Side-chain recognition between a nanobody and ribonuclease P protein

The target is the protein component of ribonuclease P from a Bacillota bacterium.

Target sequence: MKGYETLKKNWEFKETFSKGRSFFNKYFVLYVRPLSTKKGQLKVAFCVGKKLGCAVRRNKIKRQMRHAFLSFENQVKREVAVIVIARGKVEEIDFSLICASLRDLCVKAKLINA

Starting nanobody, numbered sequentially along its chain: QVQLQESGGGLVQAGGSLRLSCKASGIIFGTNIITWYRQAPGKERELVALIVGRRSANTVDSVKGRFTISRDNVQNTVYLEMNNLKPEDTAVYYCNALNLLTFDEYWGQGTQVTVSS

Predicted complex (target, then binder):
């Protein structure tokens, strides 16, 4: 089953932040930029601010975000690059709320049909 | 060194307007999210508005239509224009920068906004 590609290159982050649209809720910020290079392509990155904890804690939060996104990623619009940034008190909520919060952002961004 | 300096706060009557400024030194706007937060007495700090790039400016629903975030790259300043102010907007307003490449985060000292009836 195909998932998504990880967005890795520095210029791709810069392009997505500078030319993309942003959406946010209490816990996350989401950026989305159209891609036109490859049919069916979805590139995703998950980022956690250093204020949210040490490297171990930040990696745990990233894993939770990744798993939450995978639970609905097949519904996500293709031909986009997406960056998701944890900003709120994400360490204080359980996995089910992380899933709901990320999905809410994808709906707001028109990446998922409600 | 990165420094954020807020200004433009003060006392205003309900229905009035204020324009907050966040002067950012040591920051490149294209590589940072600039965010306005506010903290009312006894409450947790909450996100109000953010801006990155030329076109990614957003506000929370509770202030939508009343607050506008913008930036001036020449002055290295981000503005929060607040209109139709209400007593519940009373808070210390903080400017925040998050570096999108390093994820370093910086805070200003805050500026008090007080809205009286």
């Amino acid at each position: 089953m195909k998932g998504y590609e990880t967005l890795k290159k520095n210029w791709e982050f810069k392009e997505t932040f500078s030319k993309g649209r942003s959406f946010f809720n209490k816990y996350f910020v989401l950026y989305v930029r159209p891609l036109s290079t490859k049919k069916g392509q979805l590139k995703v990155a998950f980022c956690v601010g250093k204020k949210l904890g040490c490297a171990v804690r930040r990696n745990k939060i990233k894993r939770q975000m990744r798993h939450a996104f995978l639970s609905f990623e097949n519904q996500v619009k293709r031909e986009v690059a997406v960056i998701v940034i944890a900003r709120g008190k994400v360490e204080e909520i359980d996995f089910s709320l992380i899933c709901a919060s990320l999905r809410d952002l994808c709906v707001k961004a028109k990446l998922i049909n409600a | 060194q990165v420094q954020l300096q807020e200004s433009g706060g003060g006392l205003v009557q309900a229905g009035g307007s204020l324009r907050l400024s966040c002067k950012a030194s040591g920051i490149i706007f294209g590589t940072n999210i600039i965010t306005w937060y506010r903290q009312a007495p006894g409450k947790e700090r909450e996100l109000v508005a953010l801006i990155v790039g030329r076109r990614s400016a957003n506000t929370v629903d509770s202030v939508k239509g009343r607050f506008t975030i913008s930036r001036d790259n020449v002055q290295n300043t981000v503005y929060l224009e607040m209109n139709n102010l209400k007593p519940e907007d009373t808070a210390v307003y903080y400017c925040n920068a998050l570096n999108l490449l390093t994820f370093d985060e910086y805070w200003g000292q805050g500026t008090q906004v007080t809205v009286s009836s």

Every structure and binding outcome described here is a computational prediction, not a measurement.

The first candidate changes the nanobody's asparagine 96 to histidine, in CDR3, and is predicted to bind more weakly than its parent, the starting design. Asn96 hydrogen-bonds to the target's Arg87. The variant cannot be placed reliably on the target, but the larger imidazole ring may be unable to reproduce the geometry of that bond.

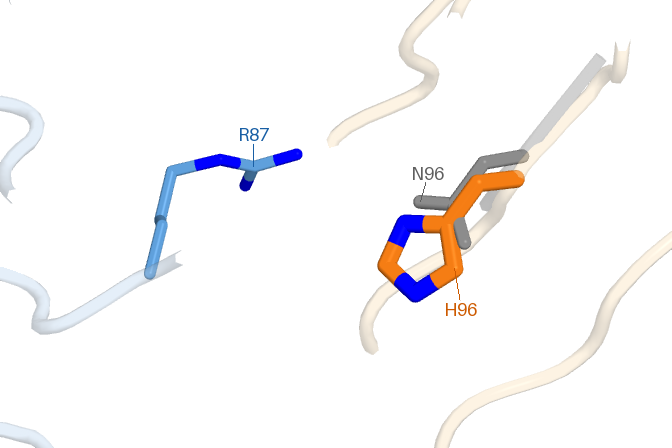
Asparagine 96 to histidine beside Arg87, with the old side chain in gray, the new one in orange and target residues in blue. In every panel, a dashed line is a polar contact in that particular model; the description keeps to bonds found in a majority of the models.

Changing valine 52 to tyrosine, in CDR2, leaves the ranking about the same. Valine rests against the target's Tyr31, whereas the longer tyrosine meets Phe17 and Ser18 on a target helix. One packing contact appears to compensate for the other, and the parent keeps its valine.

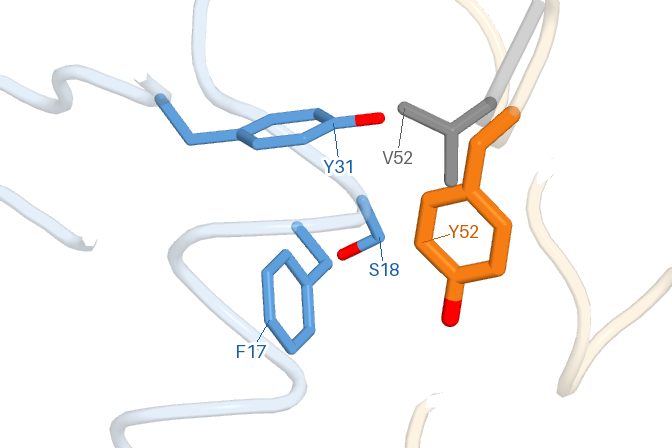
Valine 52 to tyrosine, with the target's Phe17, Ser18 and Tyr31.

Aspartate 104 to glutamine and glutamate 105 to leucine, made together in CDR3, are predicted to diminish binding. In the parent, Asp104 forms a salt bridge with the target's Lys50, while Glu105 lies against Lys51 and pairs with Arg87. The variant's binding mode is uncertain, but removing both negative charges from this basic patch is a plausible cause.

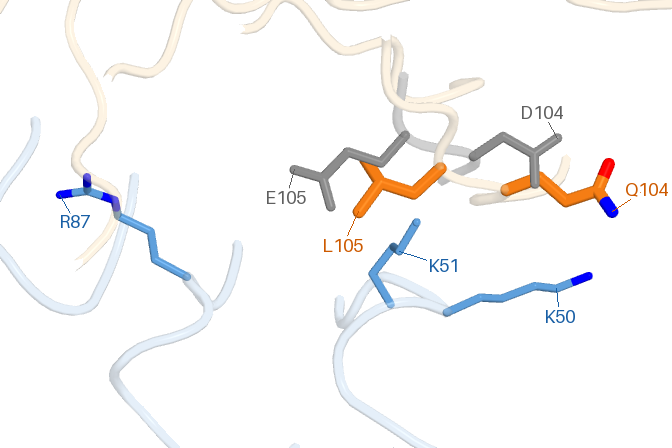
Aspartate 104 to glutamine and glutamate 105 to leucine, with the target's Lys50, Lys51 and Arg87.

A candidate combining isoleucine 33 to valine, in CDR1, with glutamate 105 to leucine ranks lower. Valine is a carbon short of the isoleucine that touches the target's Tyr31, and leucine cannot form a salt bridge with Arg87. No dependable complex emerges. The shared leucine casts suspicion on position 105, although neither candidate tests it alone.

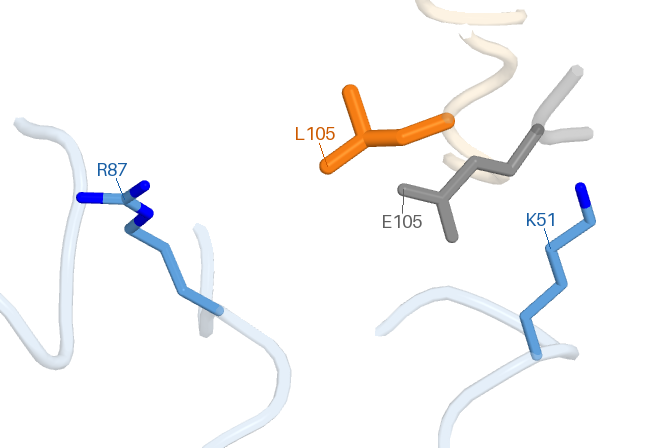
Glutamate 105 to leucine, with the target's Lys51 and Arg87.

Replacing leucine 100 with histidine, in CDR3, is predicted to weaken binding. Leucine offers a nonpolar surface to the ring of the target's Phe17. Histidine is more polar and costlier to strip of water, which may explain the result, though its placement remains unresolved.

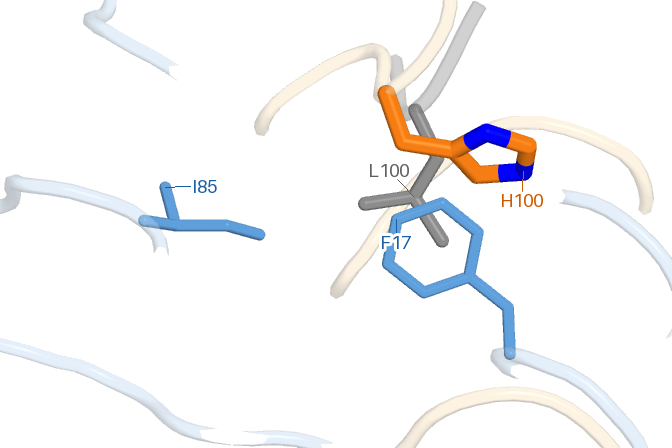
Leucine 100 to histidine, with the target's Phe17 and Ile85.

With threonine 102 to tryptophan and phenylalanine 103 to asparagine, both in CDR3, the nanobody ranks lower. Thr102 only grazes the target's Lys50, while Phe103 packs against Cys47 and makes a main-chain hydrogen bond with Lys50. Without a trustworthy model of this complex, either the added bulk at 102 or the lost hydrophobic surface at 103 could be responsible.

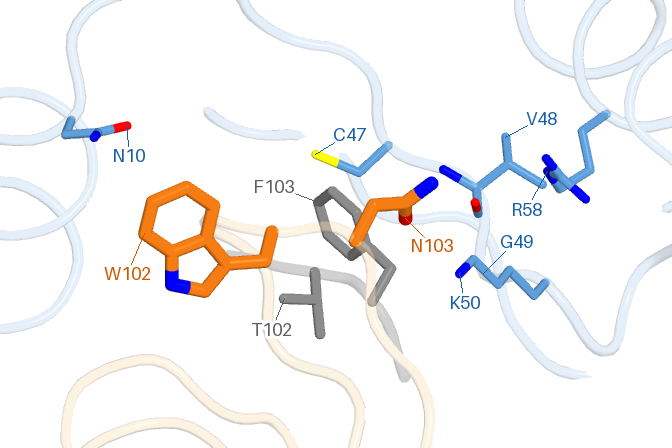
Threonine 102 to tryptophan and phenylalanine 103 to asparagine, with target residues including Cys47, Val48, Gly49 and Lys50.

Serine 56 to threonine, in CDR2, makes no appreciable difference to predicted binding. Both residues carry a hydroxyl group, and both hydrogen-bond to the backbone of the target's Gly20. Threonine also touches the target's Ser22, apparently to little benefit, so the parent is unchanged.

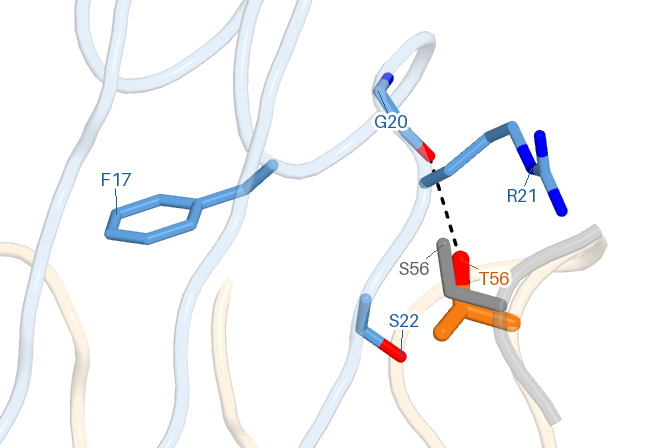
Serine 56 to threonine, with the target's Phe17, Gly20, Arg21 and Ser22.

When asparagine 58 becomes valine, also in CDR2, the candidate is predicted to bind more weakly. Asn58 hydrogen-bonds to the backbone and side chain of Ser22, on a target strand, and leans on Phe24. Valine's side chain has no polar atoms to offer, a likely explanation even though the variant's position on the target is unclear.

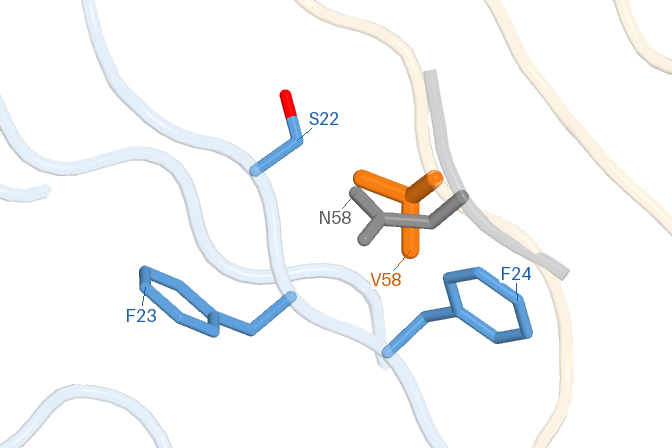
Asparagine 58 to valine, with the target's Ser22, Phe23 and Phe24.

Leucine 50 to proline in CDR2, paired with leucine 98 to lysine in CDR3, ranks lower. Leu50 covers the target's Phe24 and Val29, and Leu98 lies along Arg87. Proline could disturb the nanobody's backbone, and lysine would bring positive charge toward the arginine. The complex is too uncertain to distinguish these possibilities.

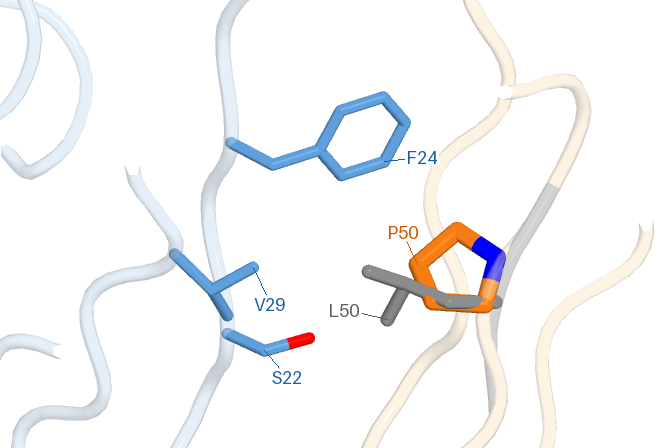
Leucine 50 to proline, with the variant superimposed on the parent's pose near the target's Ser22, Phe24 and Val29.

The single substitution of phenylalanine 103 to methionine is predicted to boost binding. Methionine preserves the contact with the target's Cys47 and the main-chain hydrogen bond with Lys50, and extends its packing to Val48 and Gly49. A flexible hydrophobic chain probably follows this stretch of the target more closely than a rigid ring can. This candidate becomes the parent.

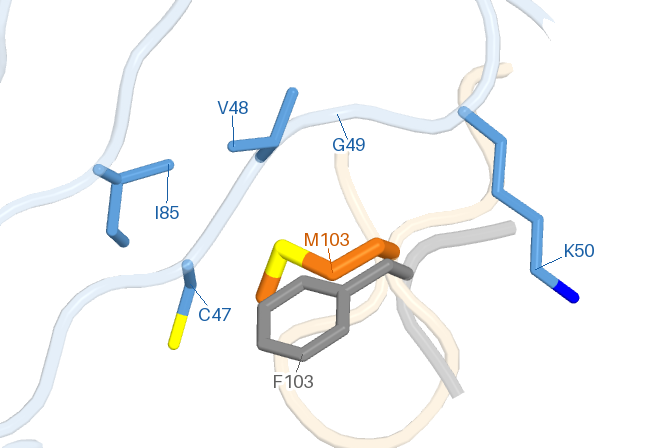
Phenylalanine 103 to methionine, with the target's Cys47, Val48, Gly49, Lys50 and Ile85.

Combining isoleucine 33 to glutamate with serine 56 to asparagine is predicted to boost binding greatly. Where isoleucine simply packs against the target's Tyr31, glutamate hydrogen-bonds to it and forms a salt bridge with Arg87. Ser56, in this parent, bonds to the backbone and side chain of the target's Ser22. Asparagine keeps those bonds, reaches the backbone of Phe17 and Gly20, and packs against Arg21 and Tyr31, as suits an amide that can both donate and accept hydrogen bonds.

Elsewhere, the nanobody's Glu44 switches from the target's Lys89 to Lys26, and its Leu98 gains contact with Ile85. Its Thr35 loses a bond to Arg87, and its Asn58 leaves Phe24. Either substitution, or both, could account for the gain, and both pass into the new parent.

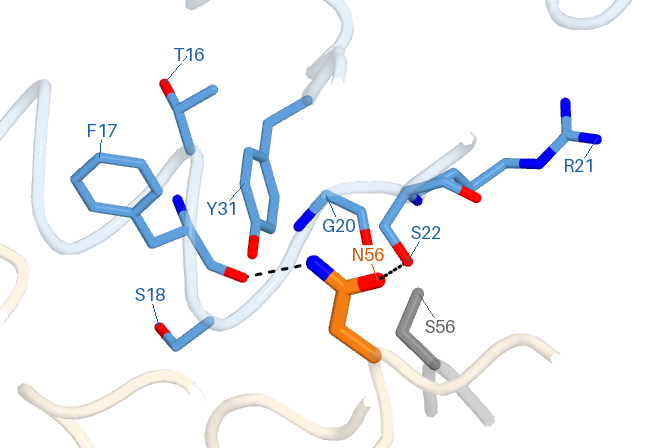
Serine 56 to asparagine, with target residues including Phe17, Gly20, Arg21, Ser22 and Tyr31.

Isoleucine 34 to methionine, in CDR1, together with glutamate 105 to aspartate, gives a candidate predicted to bind more tightly. Neither residue at 34 makes a persistent target contact. The shorter aspartate retains the salt bridges that glutamate makes in this parent, to the target's Lys51 and Arg87, while the nanobody's Tyr37 loses its bond to Arg87. These contacts do not explain the improvement. Both substitutions are carried forward.

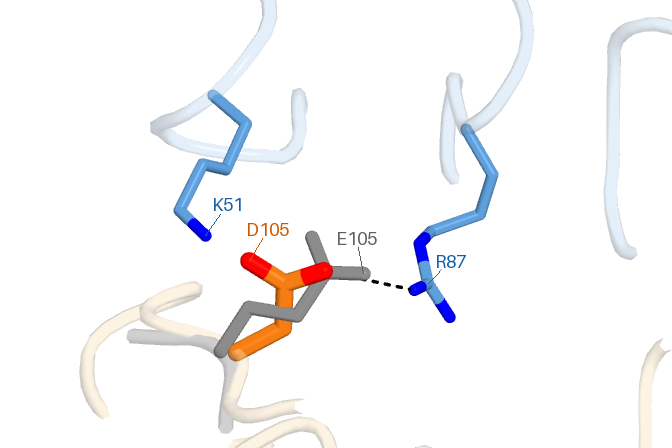
Glutamate 105 to aspartate, with the target's Lys51 and Arg87.

Leucine 50 to tyrosine with aspartate 105 to proline ranks much lower. Tyrosine keeps contact with the target's Phe24 and hydrogen-bonds to Ser22, but gives up Val29, and the nanobody's Leu47 slips off Phe24. Proline merely brushes the target's Lys50 and Lys51, forfeiting the aspartate's salt bridges. Disrupted packing and lost charge pairing may both contribute.

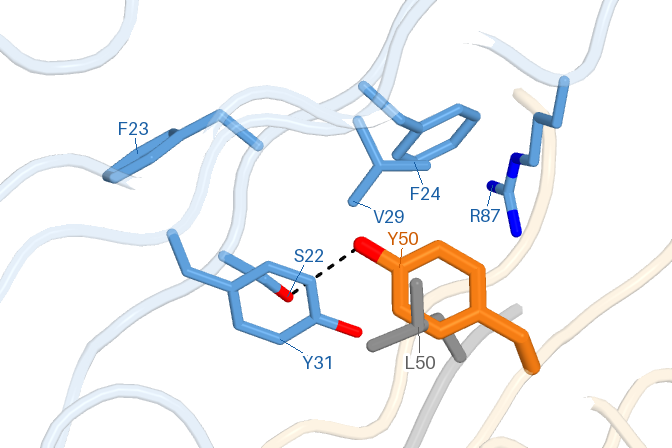
Leucine 50 to tyrosine, with target residues including Ser22, Phe24 and Val29.

Threonine 59 to methionine, in CDR2, and leucine 98 to lysine are together predicted to diminish binding sharply. Position 59 stays on the fringe of the target's Phe24. Lysine loses leucine's contact with the target's Ile85 and places a positive charge close to Arg87, which no longer bonds to the nanobody's Asn96 or Asp105. Repulsion is the likelier cause, consistent with the earlier candidate carrying Lys98.

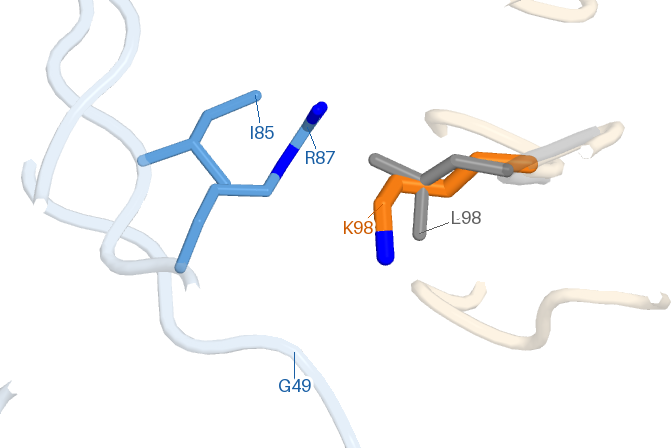
Leucine 98 to lysine, with the target's Gly49, Ile85 and Arg87.

The candidate with threonine 59 to valine and aspartate 105 to threonine is predicted to bind more weakly. Valine, like the residue it replaces, hardly reaches the target's Phe24. Neutral Thr105 has only glancing contact with the target's Lys51 and Arg87. The nanobody's Tyr37 regains its bond to Arg87, but this seems a poor exchange for the salt bridges.

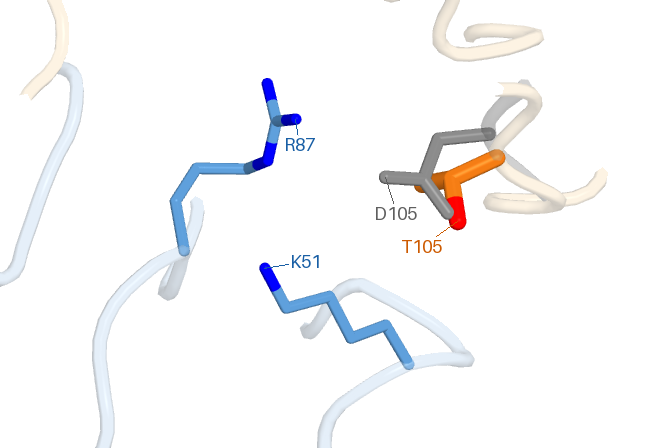
Aspartate 105 to threonine, with the target's Lys51 and Arg87.

Changing asparagine 56 to arginine and alanine 57 to arginine, both in CDR2, lowers the ranking. Arg56 packs against the target's Lys19 and bonds to its backbone, abandoning asparagine's bonds to Phe17, Gly20 and Ser22. Arg57 finds no lasting partner, whereas alanine lightly touches the target's Ser22. Arginine is probably too long for the network at 56, and added positive charge may also be unwelcome on so basic a target.

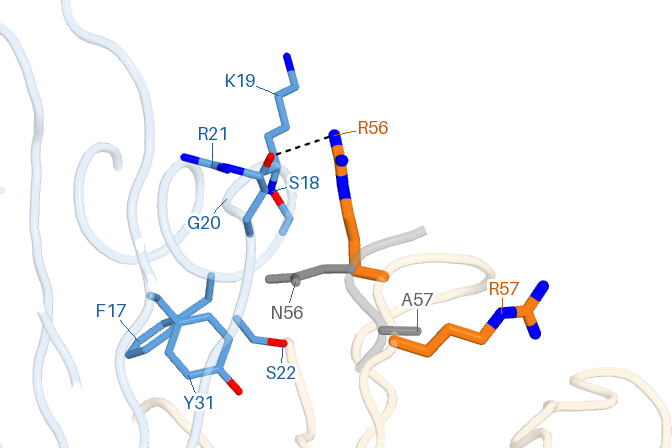
Asparagine 56 to arginine and alanine 57 to arginine, with target residues including Phe17, Lys19, Gly20 and Ser22.

For leucine 50 to asparagine combined with leucine 98 to tryptophan, the prediction is much weaker binding. Asn50 bonds to the target's Ser22 and still touches Phe24, but loses Val29. Trp98 stays against the target's Arg87 while exchanging Ile85 for Gly49. The nanobody's Asn56 also loses its hold on Arg21 and the Ser22 backbone. The new contacts apparently cannot replace the leucines' aliphatic packing, and the parent stands.

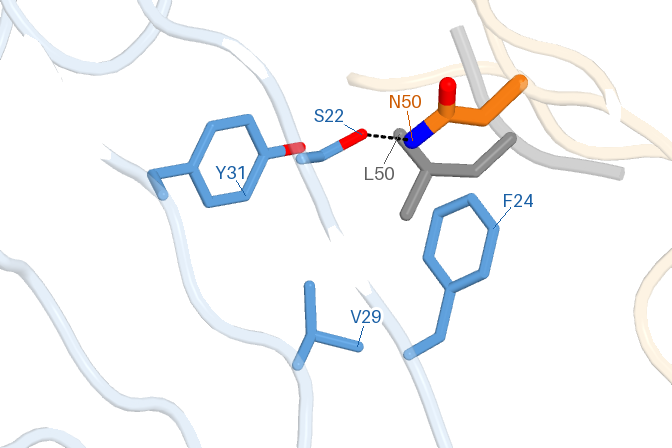
Leucine 50 to asparagine, with the target's Ser22, Phe24, Val29 and Tyr31.

The best design overall carries isoleucine 33 to glutamate, isoleucine 34 to methionine, serine 56 to asparagine, phenylalanine 103 to methionine and glutamate 105 to aspartate. It ranks far above the starting nanobody, and its interface is predicted with confidence.

Final sequence: QVQLQESGGGLVQAGGSLRLSCKASGIIFGTNEMTWYRQAPGKERELVALIVGRRNANTVDSVKGRFTISRDNVQNTVYLEMNNLKPEDTAVYYCNALNLLTMDDYWGQGTQVTVSS

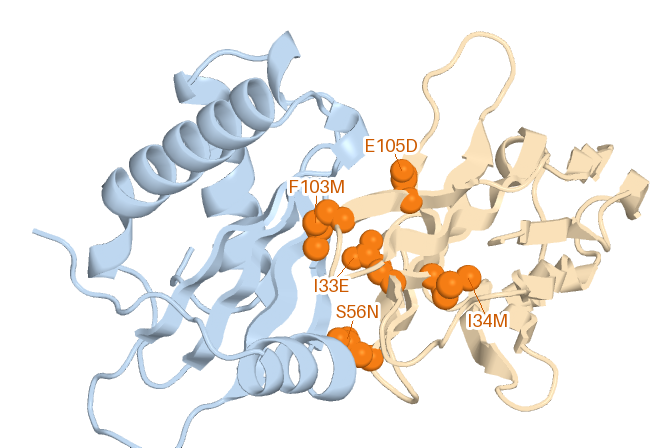
The final complex, with the target in pale blue, the nanobody in pale orange and the substituted side chains as orange spheres.

The predictions favor a binder that meets this target's basic residues with acids: Glu33 and Asp105 at Arg87, Asp105 also at Lys51, Asp104 at Lys50 and the framework's Glu44 at Lys26. They favor short polar side chains for hydrogen bonding, with Asn96 at the target's Arg87, Asn56 along the backbone from Phe17 to Ser22, and Asn58 at Ser22. Hydrophobic contacts complete the interface. The binder's Leu47, Leu50 and Val60 cover Phe24, Leu100 meets Phe17, Leu98 lies on Ile85, and flexible Met103 follows Cys47 to Gly49. Position 52 tolerates valine or tyrosine.

On the binder, the predictions argue against histidine at 96 or 100 and valine at 58. They also disfavor positive charge at 56, 57 or 98, an uncharged residue at 105, and replacement of the leucines at 50 and 98, though these lessons come from paired substitutions and are less certain.